User: How does a small helical binder grip a surface made largely of loops, where prolines and exposed backbone sit among charged side chains? The target is an L,D-TPase catalytic domain-containing protein from Alphaproteobacteria.

Target sequence: MPTRFRVTPDRKIIGQGLTFQCAIGKGGMVDAAKKTEGDGASPIGLWKIKRVFWRADKFDRPKTVLPATPLHPDDGWCDEPGDPLYNCAVKRPYPASHEVMWREDDLYDIVVQLDHNTDPVVPGKGSAIFMHIAKPDYSPTEGCIALAFDDLQLLLAHCDKDTGIEILRAS

Starting binder, 80 residues: DFDAVLEEARRLDEKEAHRLLIRAFQEMYREAGGRISADELLEQMIAQIKAFGNESLSRLADIMIRTYRANPEGFVRPVQ

Expert: It has to cover nonpolar patches while giving buried polar groups partners to replace water. Here, the binder's second helix lies against the target's Pro84 and Pro95, its fourth helix meets Val90 and Lys91, and its tail reaches Val121. All structures and changes in binding that follow are computed, not measured.

User: Call the best design so far the parent. After the binder swaps Arg19→Gln + Arg66→Asp, how well does it bind?

Expert: Probably better than before. Arg19 gives up a salt bridge to the target's Glu80 and a hydrogen bond to the Gly82 backbone, while Gln19 bonds to Asp83 and still touches Pro84. Position 66 loses its links to the target's Asp74 and Arg92 but stays against Lys91, where a negative charge may suit better. The binder's Gln26 also gains a bond to the target's Pro84 backbone. Neither swap can take sole credit, and both carry into the new parent.

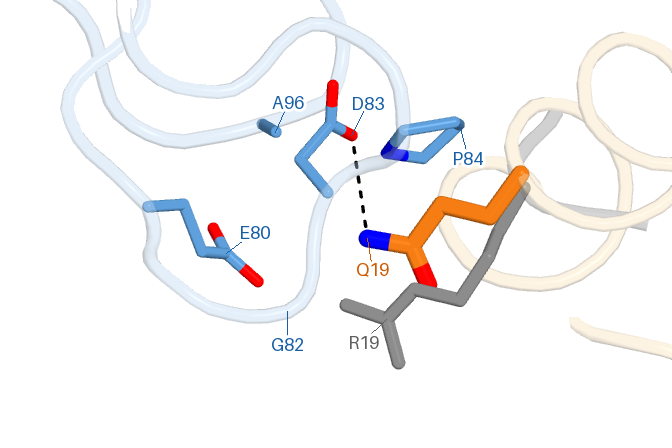
Arg19→Gln near the target's Glu80, Asp83 and Pro84, with the old side chain gray, the new one orange and target residues blue. Throughout, dashed lines are the polar contacts of just the one model drawn; the text goes by what most predictions agree on, which may be fewer bonds.

User: What does Gln19→Arg + Asp66→Glu do to binding strength?

Expert: Predicted strength decreases, so the parent stays. Arg19 recovers its bonds to the target's Glu80 and Gly82 at the expense of Asp83, and Glu66 touches Lys91 as aspartate does. A restored salt bridge evidently doesn't guarantee a gain, though either swap could be responsible.

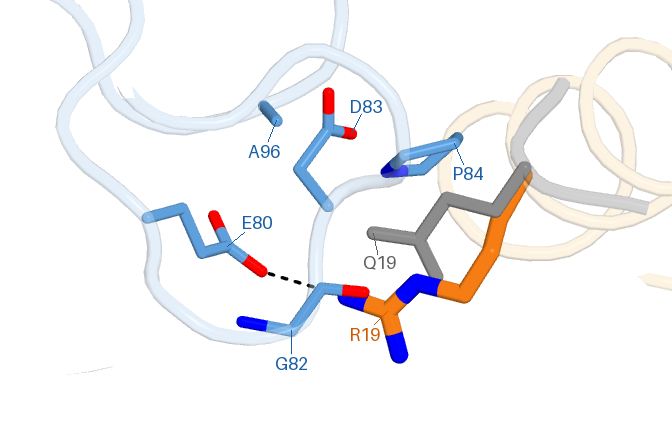
Gln19→Arg beside the target's Glu80, Gly82 and Asp83.

User: Does Ile63→Thr + Arg77→His give the target a stronger partner?

Expert: No, a roughly equivalent one by prediction, and the parent is kept. The smaller Thr63 only grazes the target's Pro95, which isoleucine rests against. In this parent Arg77 sits near the target's like-charged Lys50, whereas His77 just brushes Asp119. Lost packing and relieved repulsion may cancel.

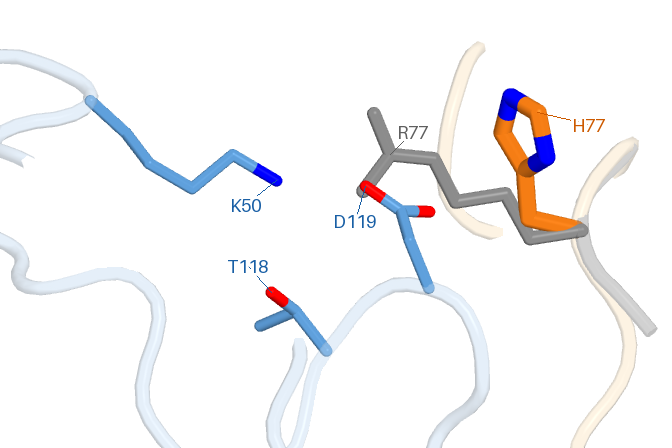
Arg77→His with the target's Lys50, Thr118 and Asp119.

User: Does the Gln19→Tyr + Val79→Ile variant bind more tightly or more loosely than the parent?

Expert: More loosely, in the prediction, so it is dropped. Tyr19 touches the target's Pro84 but misses Asp83, and the binder's Arg23 and Gln26 lose their bonds to that loop's backbone. Neither residue at 79 makes lasting contact, so I suspect the bulky ring disturbs the polar network.

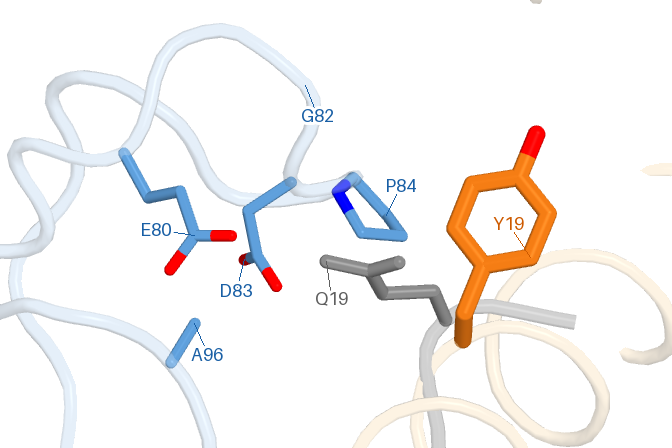
Gln19→Tyr beside the target's Asp83 and Pro84.

User: How well does it bind after Glu14→Ala + Thr67→Val?

Expert: Probably far less well, and neither swap is kept. Valine resembles threonine in shape and reaches the target's Leu85, Val90 and Tyr94, but has no hydroxyl to bond with the Lys91 backbone. The binder's Asn71 also loses its bond to the target's Ala89, and Ala14 has little contact with Pro95. Extra nonpolar packing seems poor compensation for unpaired backbone groups.

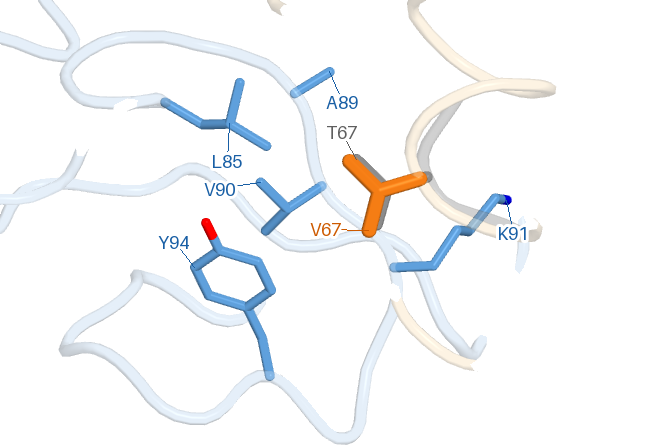
Thr67→Val among the target's Leu85, Val90, Lys91 and Tyr94.

User: What is the impact of Arg23→Ser + Gln80→Arg?

Expert: Predicted binding falls sharply, and the parent stands. The variant has no reliable placement on the target, so its contacts can't be read. In the parent, Arg23 bonds to the target's Gly82 backbone and lies on Pro84, while Gln80 skims Val121 to Pro123. Serine is probably too short for arginine's job, but the swaps can't be separated.

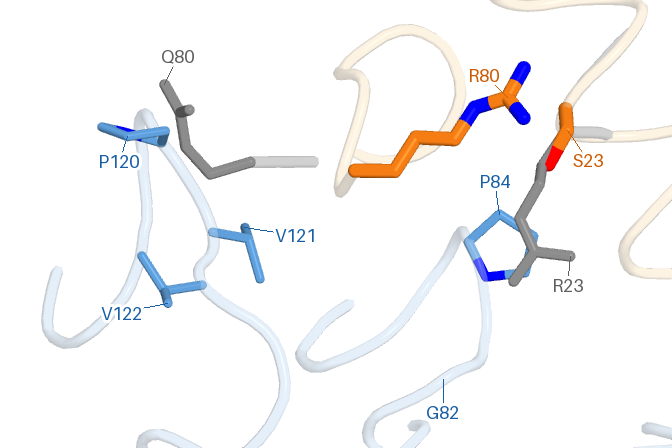
Arg23→Ser + Gln80→Arg laid onto the parent's pose, near the target's Gly82, Pro84 and Val121.

User: Does Pro78→Arg make a stronger partner?

Expert: Yes, a stronger one is predicted, and it becomes the parent. Pro78 has no lasting contact. Arg78 forms a salt bridge and a backbone hydrogen bond with the target's Asp119, rests on Pro120 and pairs backbone to backbone with Val121. Unlike proline, arginine has a backbone NH to donate, which may help seat the tail along with its charge. The binder's Val79 now meets the target's Val121, and its Glu73 pairs with the target's Arg51.

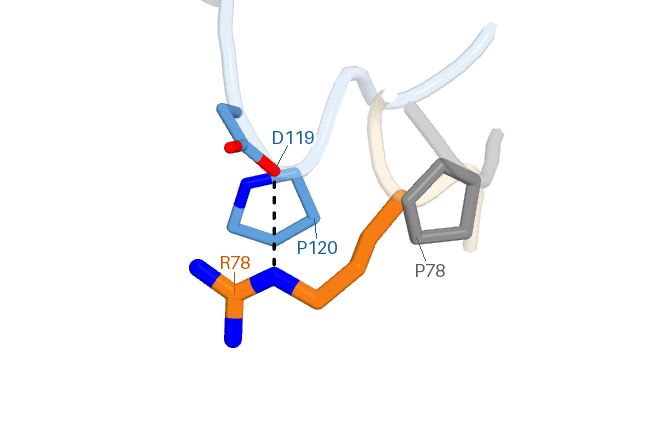
Pro78→Arg beside the target's Asp119 and Pro120.

User: Is binding tighter or looser with Arg78→Tyr?

Expert: Looser, as modelled, so Arg78 stays. Tyr78 loses the links to the target's Asp119 and Pro120 and hardly reaches Val121. Tyrosine also has a backbone NH, so simply removing proline appears insufficient, and the positive side chain probably matters.

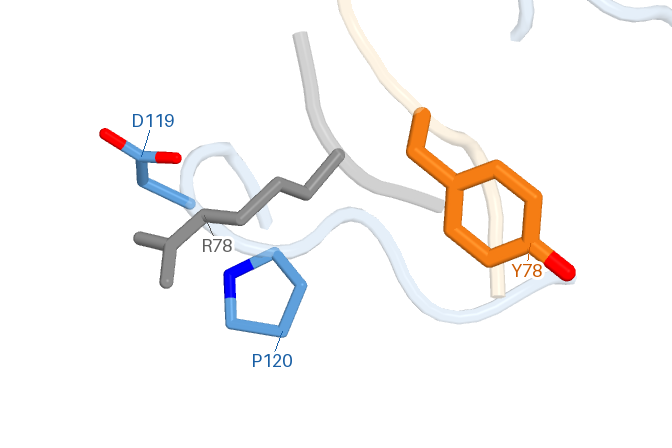
Arg78→Tyr with the target's Asp119 and Pro120.

User: And how does the binder fare after Glu14→Arg + Gly74→Asn?

Expert: It probably binds much less well, leaving the parent in place. Position 14 only brushes the target's Pro95 either way. Asn74 presses on the target's Cys88, which glycine scarcely touches, and the binder's Gln26, Asn71 and Arg78 each lose a hydrogen bond. The added bulk may wedge the surfaces apart, though the charge reversal could contribute.

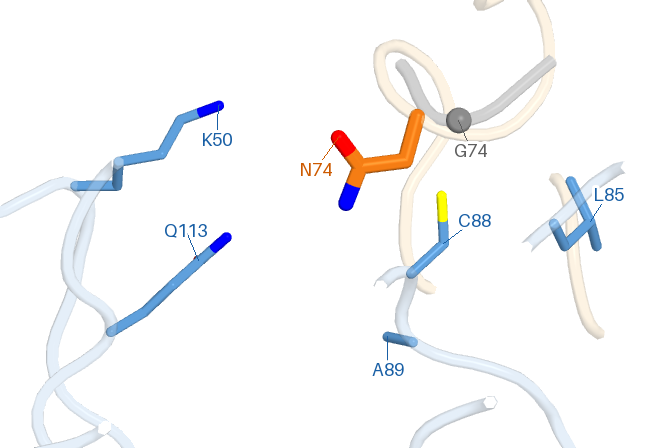
Gly74→Asn near the target's Leu85, Cys88 and Ala89.

User: How does Gly74→Ala + Gln80→Tyr affect binding strength?

Expert: Predicted strength is about unchanged, so the parent remains. Ala74 fits against the target's Cys88. Tyr80 keeps glutamine's contact with Pro120 and backbone pairing with Val121, and adds Val122. Those gains may be offset as the binder's Glu73 loses its salt bridge and Arg78 its backbone bond to the target's Asp119.

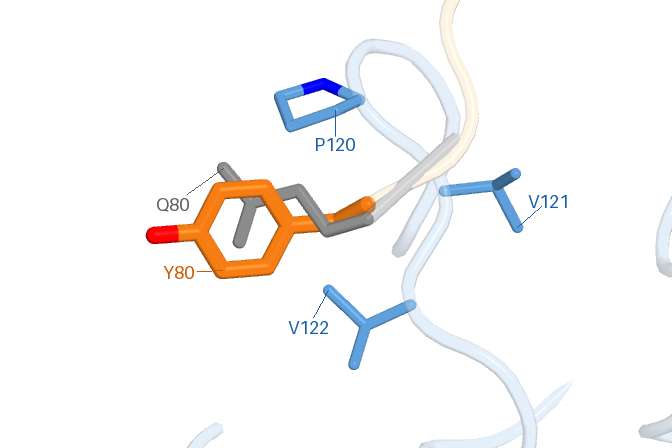
Gln80→Tyr along the target's Pro120, Val121 and Val122.

User: Would Phe75→Val + Gln80→Phe give a stronger partner?

Expert: No, a far weaker one by prediction, and it is set aside. Val75 still touches the target's Leu85, with a smaller side chain. Phe80 loses the pairing with Val121 and the contact with Pro120, while the binder's Gln26 and Arg77 let go of the target's Pro84 backbone. Either swap might be unsettling the tail.

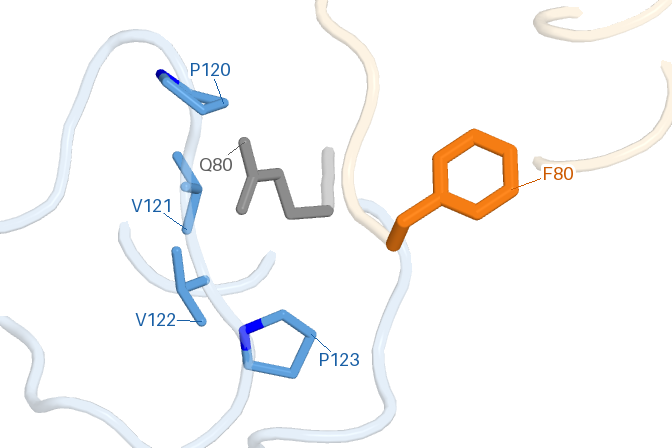
Gln80→Phe near the target's Pro120 to Pro123.

User: Does Gln19→His + Gly74→Trp tighten or loosen binding?

Expert: It is predicted to loosen it greatly, so the parent is unchanged. No dependable bound arrangement emerges. Histidine replaces the partner of the target's Asp83, and tryptophan puts the largest side chain where glycine sits near Leu85 and Cys88. Crowding is plausible, but there are no contacts to confirm it.

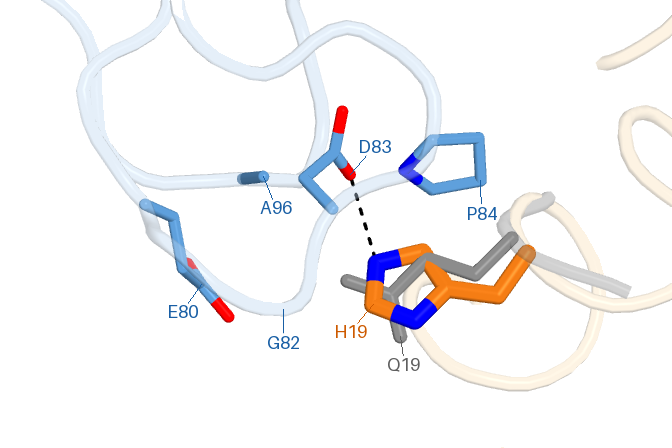
Gln19→His near the target's Glu80, Asp83 and Pro84.

User: How well does it bind after Asn71→Leu + Arg78→Tyr?

Expert: Probably far less well, and both are discarded. Leu71 touches the target's Arg51 and Ala89 but can't replace asparagine's hydrogen bond to the Ala89 backbone. Tyr78 holds Pro120 and Val121 this time, yet again loses Asp119. The predicted drop exceeds that for Tyr78 alone, suggesting that the Asn71 amide matters too.

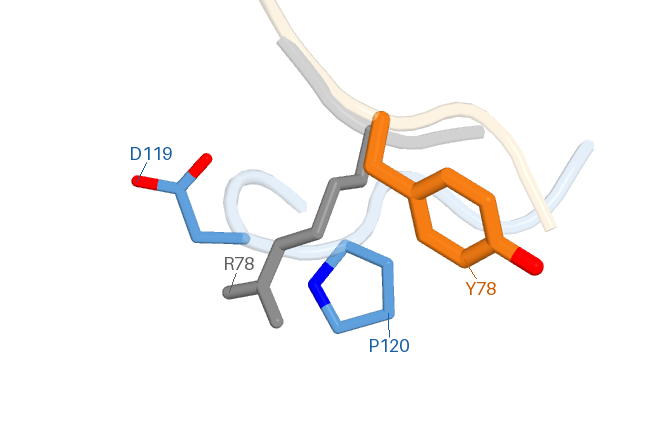
Arg78→Tyr next to the target's Asp119 and Pro120.

User: What effect does Glu14→Lys + Arg77→Lys have?

Expert: Computed binding strength decreases, so the parent holds. Lys14 settles against the target's Pro95. In this parent Arg77 bonds to the target's backbone at both Pro84 and Tyr86, whereas Lys77 keeps only Tyr86, perhaps because it lacks arginine's branched tip. The binder also loses Glu73's salt bridge and Arg78's backbone bond to the target's Asp119. The blame may be shared.

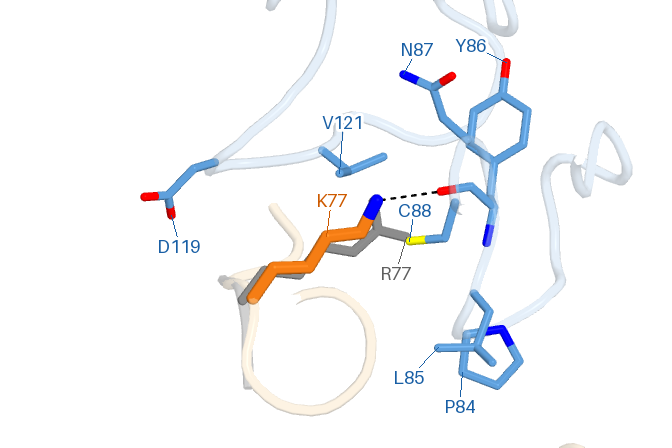
Arg77→Lys among the target's Pro84, Tyr86, Cys88 and Val121.

User: Does the target get a stronger partner from Thr67→Gln?

Expert: No, about an equal one is expected, and Thr67 stays. Gln67 preserves the hydrogen bond to the target's Lys91 backbone and trades packing on Val90 for Lys91 and Tyr94, while the binder's Lys15, Gln19 and Ile63 lose some packing. Taken with the valine variant, this suggests that hydrogen bonding matters more here than shape.

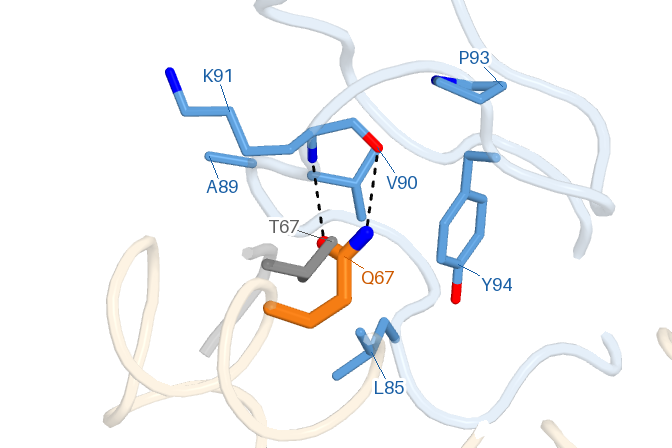
Thr67→Gln near the target's Val90, Lys91 and Tyr94.

User: Is the Gln80→Leu variant tighter or looser?

Expert: Far looser, according to the prediction, and it is not kept. Leu80 leaves the target's Pro120 and Val121, and the binder shifts, parting its Gln19 from the target's Asp83 and its Ile22 from Leu85. Glutamine and tyrosine retain the backbone pairing while leucine and phenylalanine lose it, so a neutral polar tip may help, although the contacts don't show how.

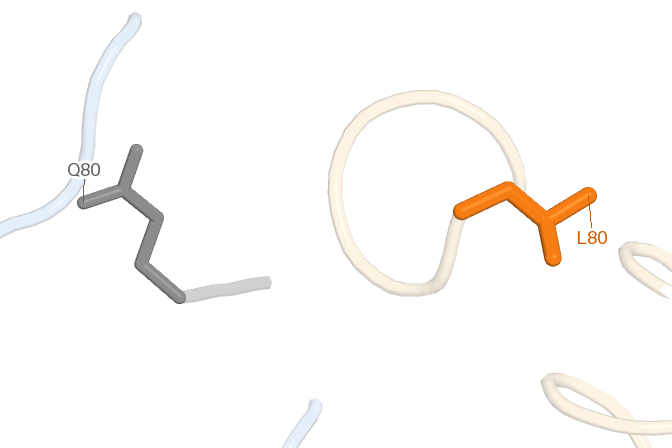
Gln80→Leu with the old binder laid onto the new pose, and no target residue close enough to draw.

User: Which design is best overall?

Expert: The one carrying Arg19→Gln + Arg66→Asp + Pro78→Arg. It is predicted to bind far better than the start, with a confidently modelled interface.

Final sequence: DFDAVLEEARRLDEKEAHQLLIRAFQEMYREAGGRISADELLEQMIAQIKAFGNESLSRLADIMIDTYRANPEGFVRRVQ

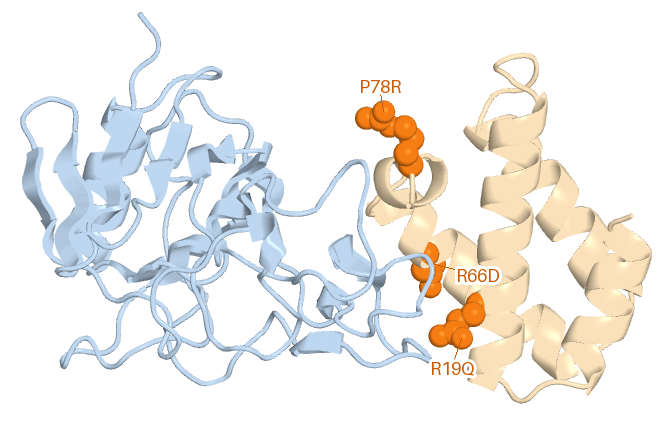
The final complex, with the target pale blue, the binder pale orange and side chains that differ from the start as orange spheres.

User: What does this target want from a binder?

Expert: The predictions favor hydrogen bonds to its exposed backbone, surrounded by nonpolar packing. On the second helix, the binder's Gln19, Arg23 and Gln26 hold the target's Gly82 to Pro84, and Lys15 pairs with the target's Glu80. The binder's His18, Ile22, Ile63 and Phe75 cover the target's prolines, Leu85 and Tyr94. Along the target's Ala89 to Lys91, the favored binder has Asp66, a hydrogen-bonding threonine or glutamine at 67, and Asn71, with Glu73 nearby facing the target's Arg51.

In the tail, the predictions favor Arg77 for the target's loop backbone, Arg78 for its Asp119, and glutamine or perhaps tyrosine at 80. They disfavor tyrosine at 78 and leucine at 80. Less certainly, because these come from paired swaps, they also disfavor rings at 19, nonpolar residues at 67 or 71, and anything larger than alanine at 74.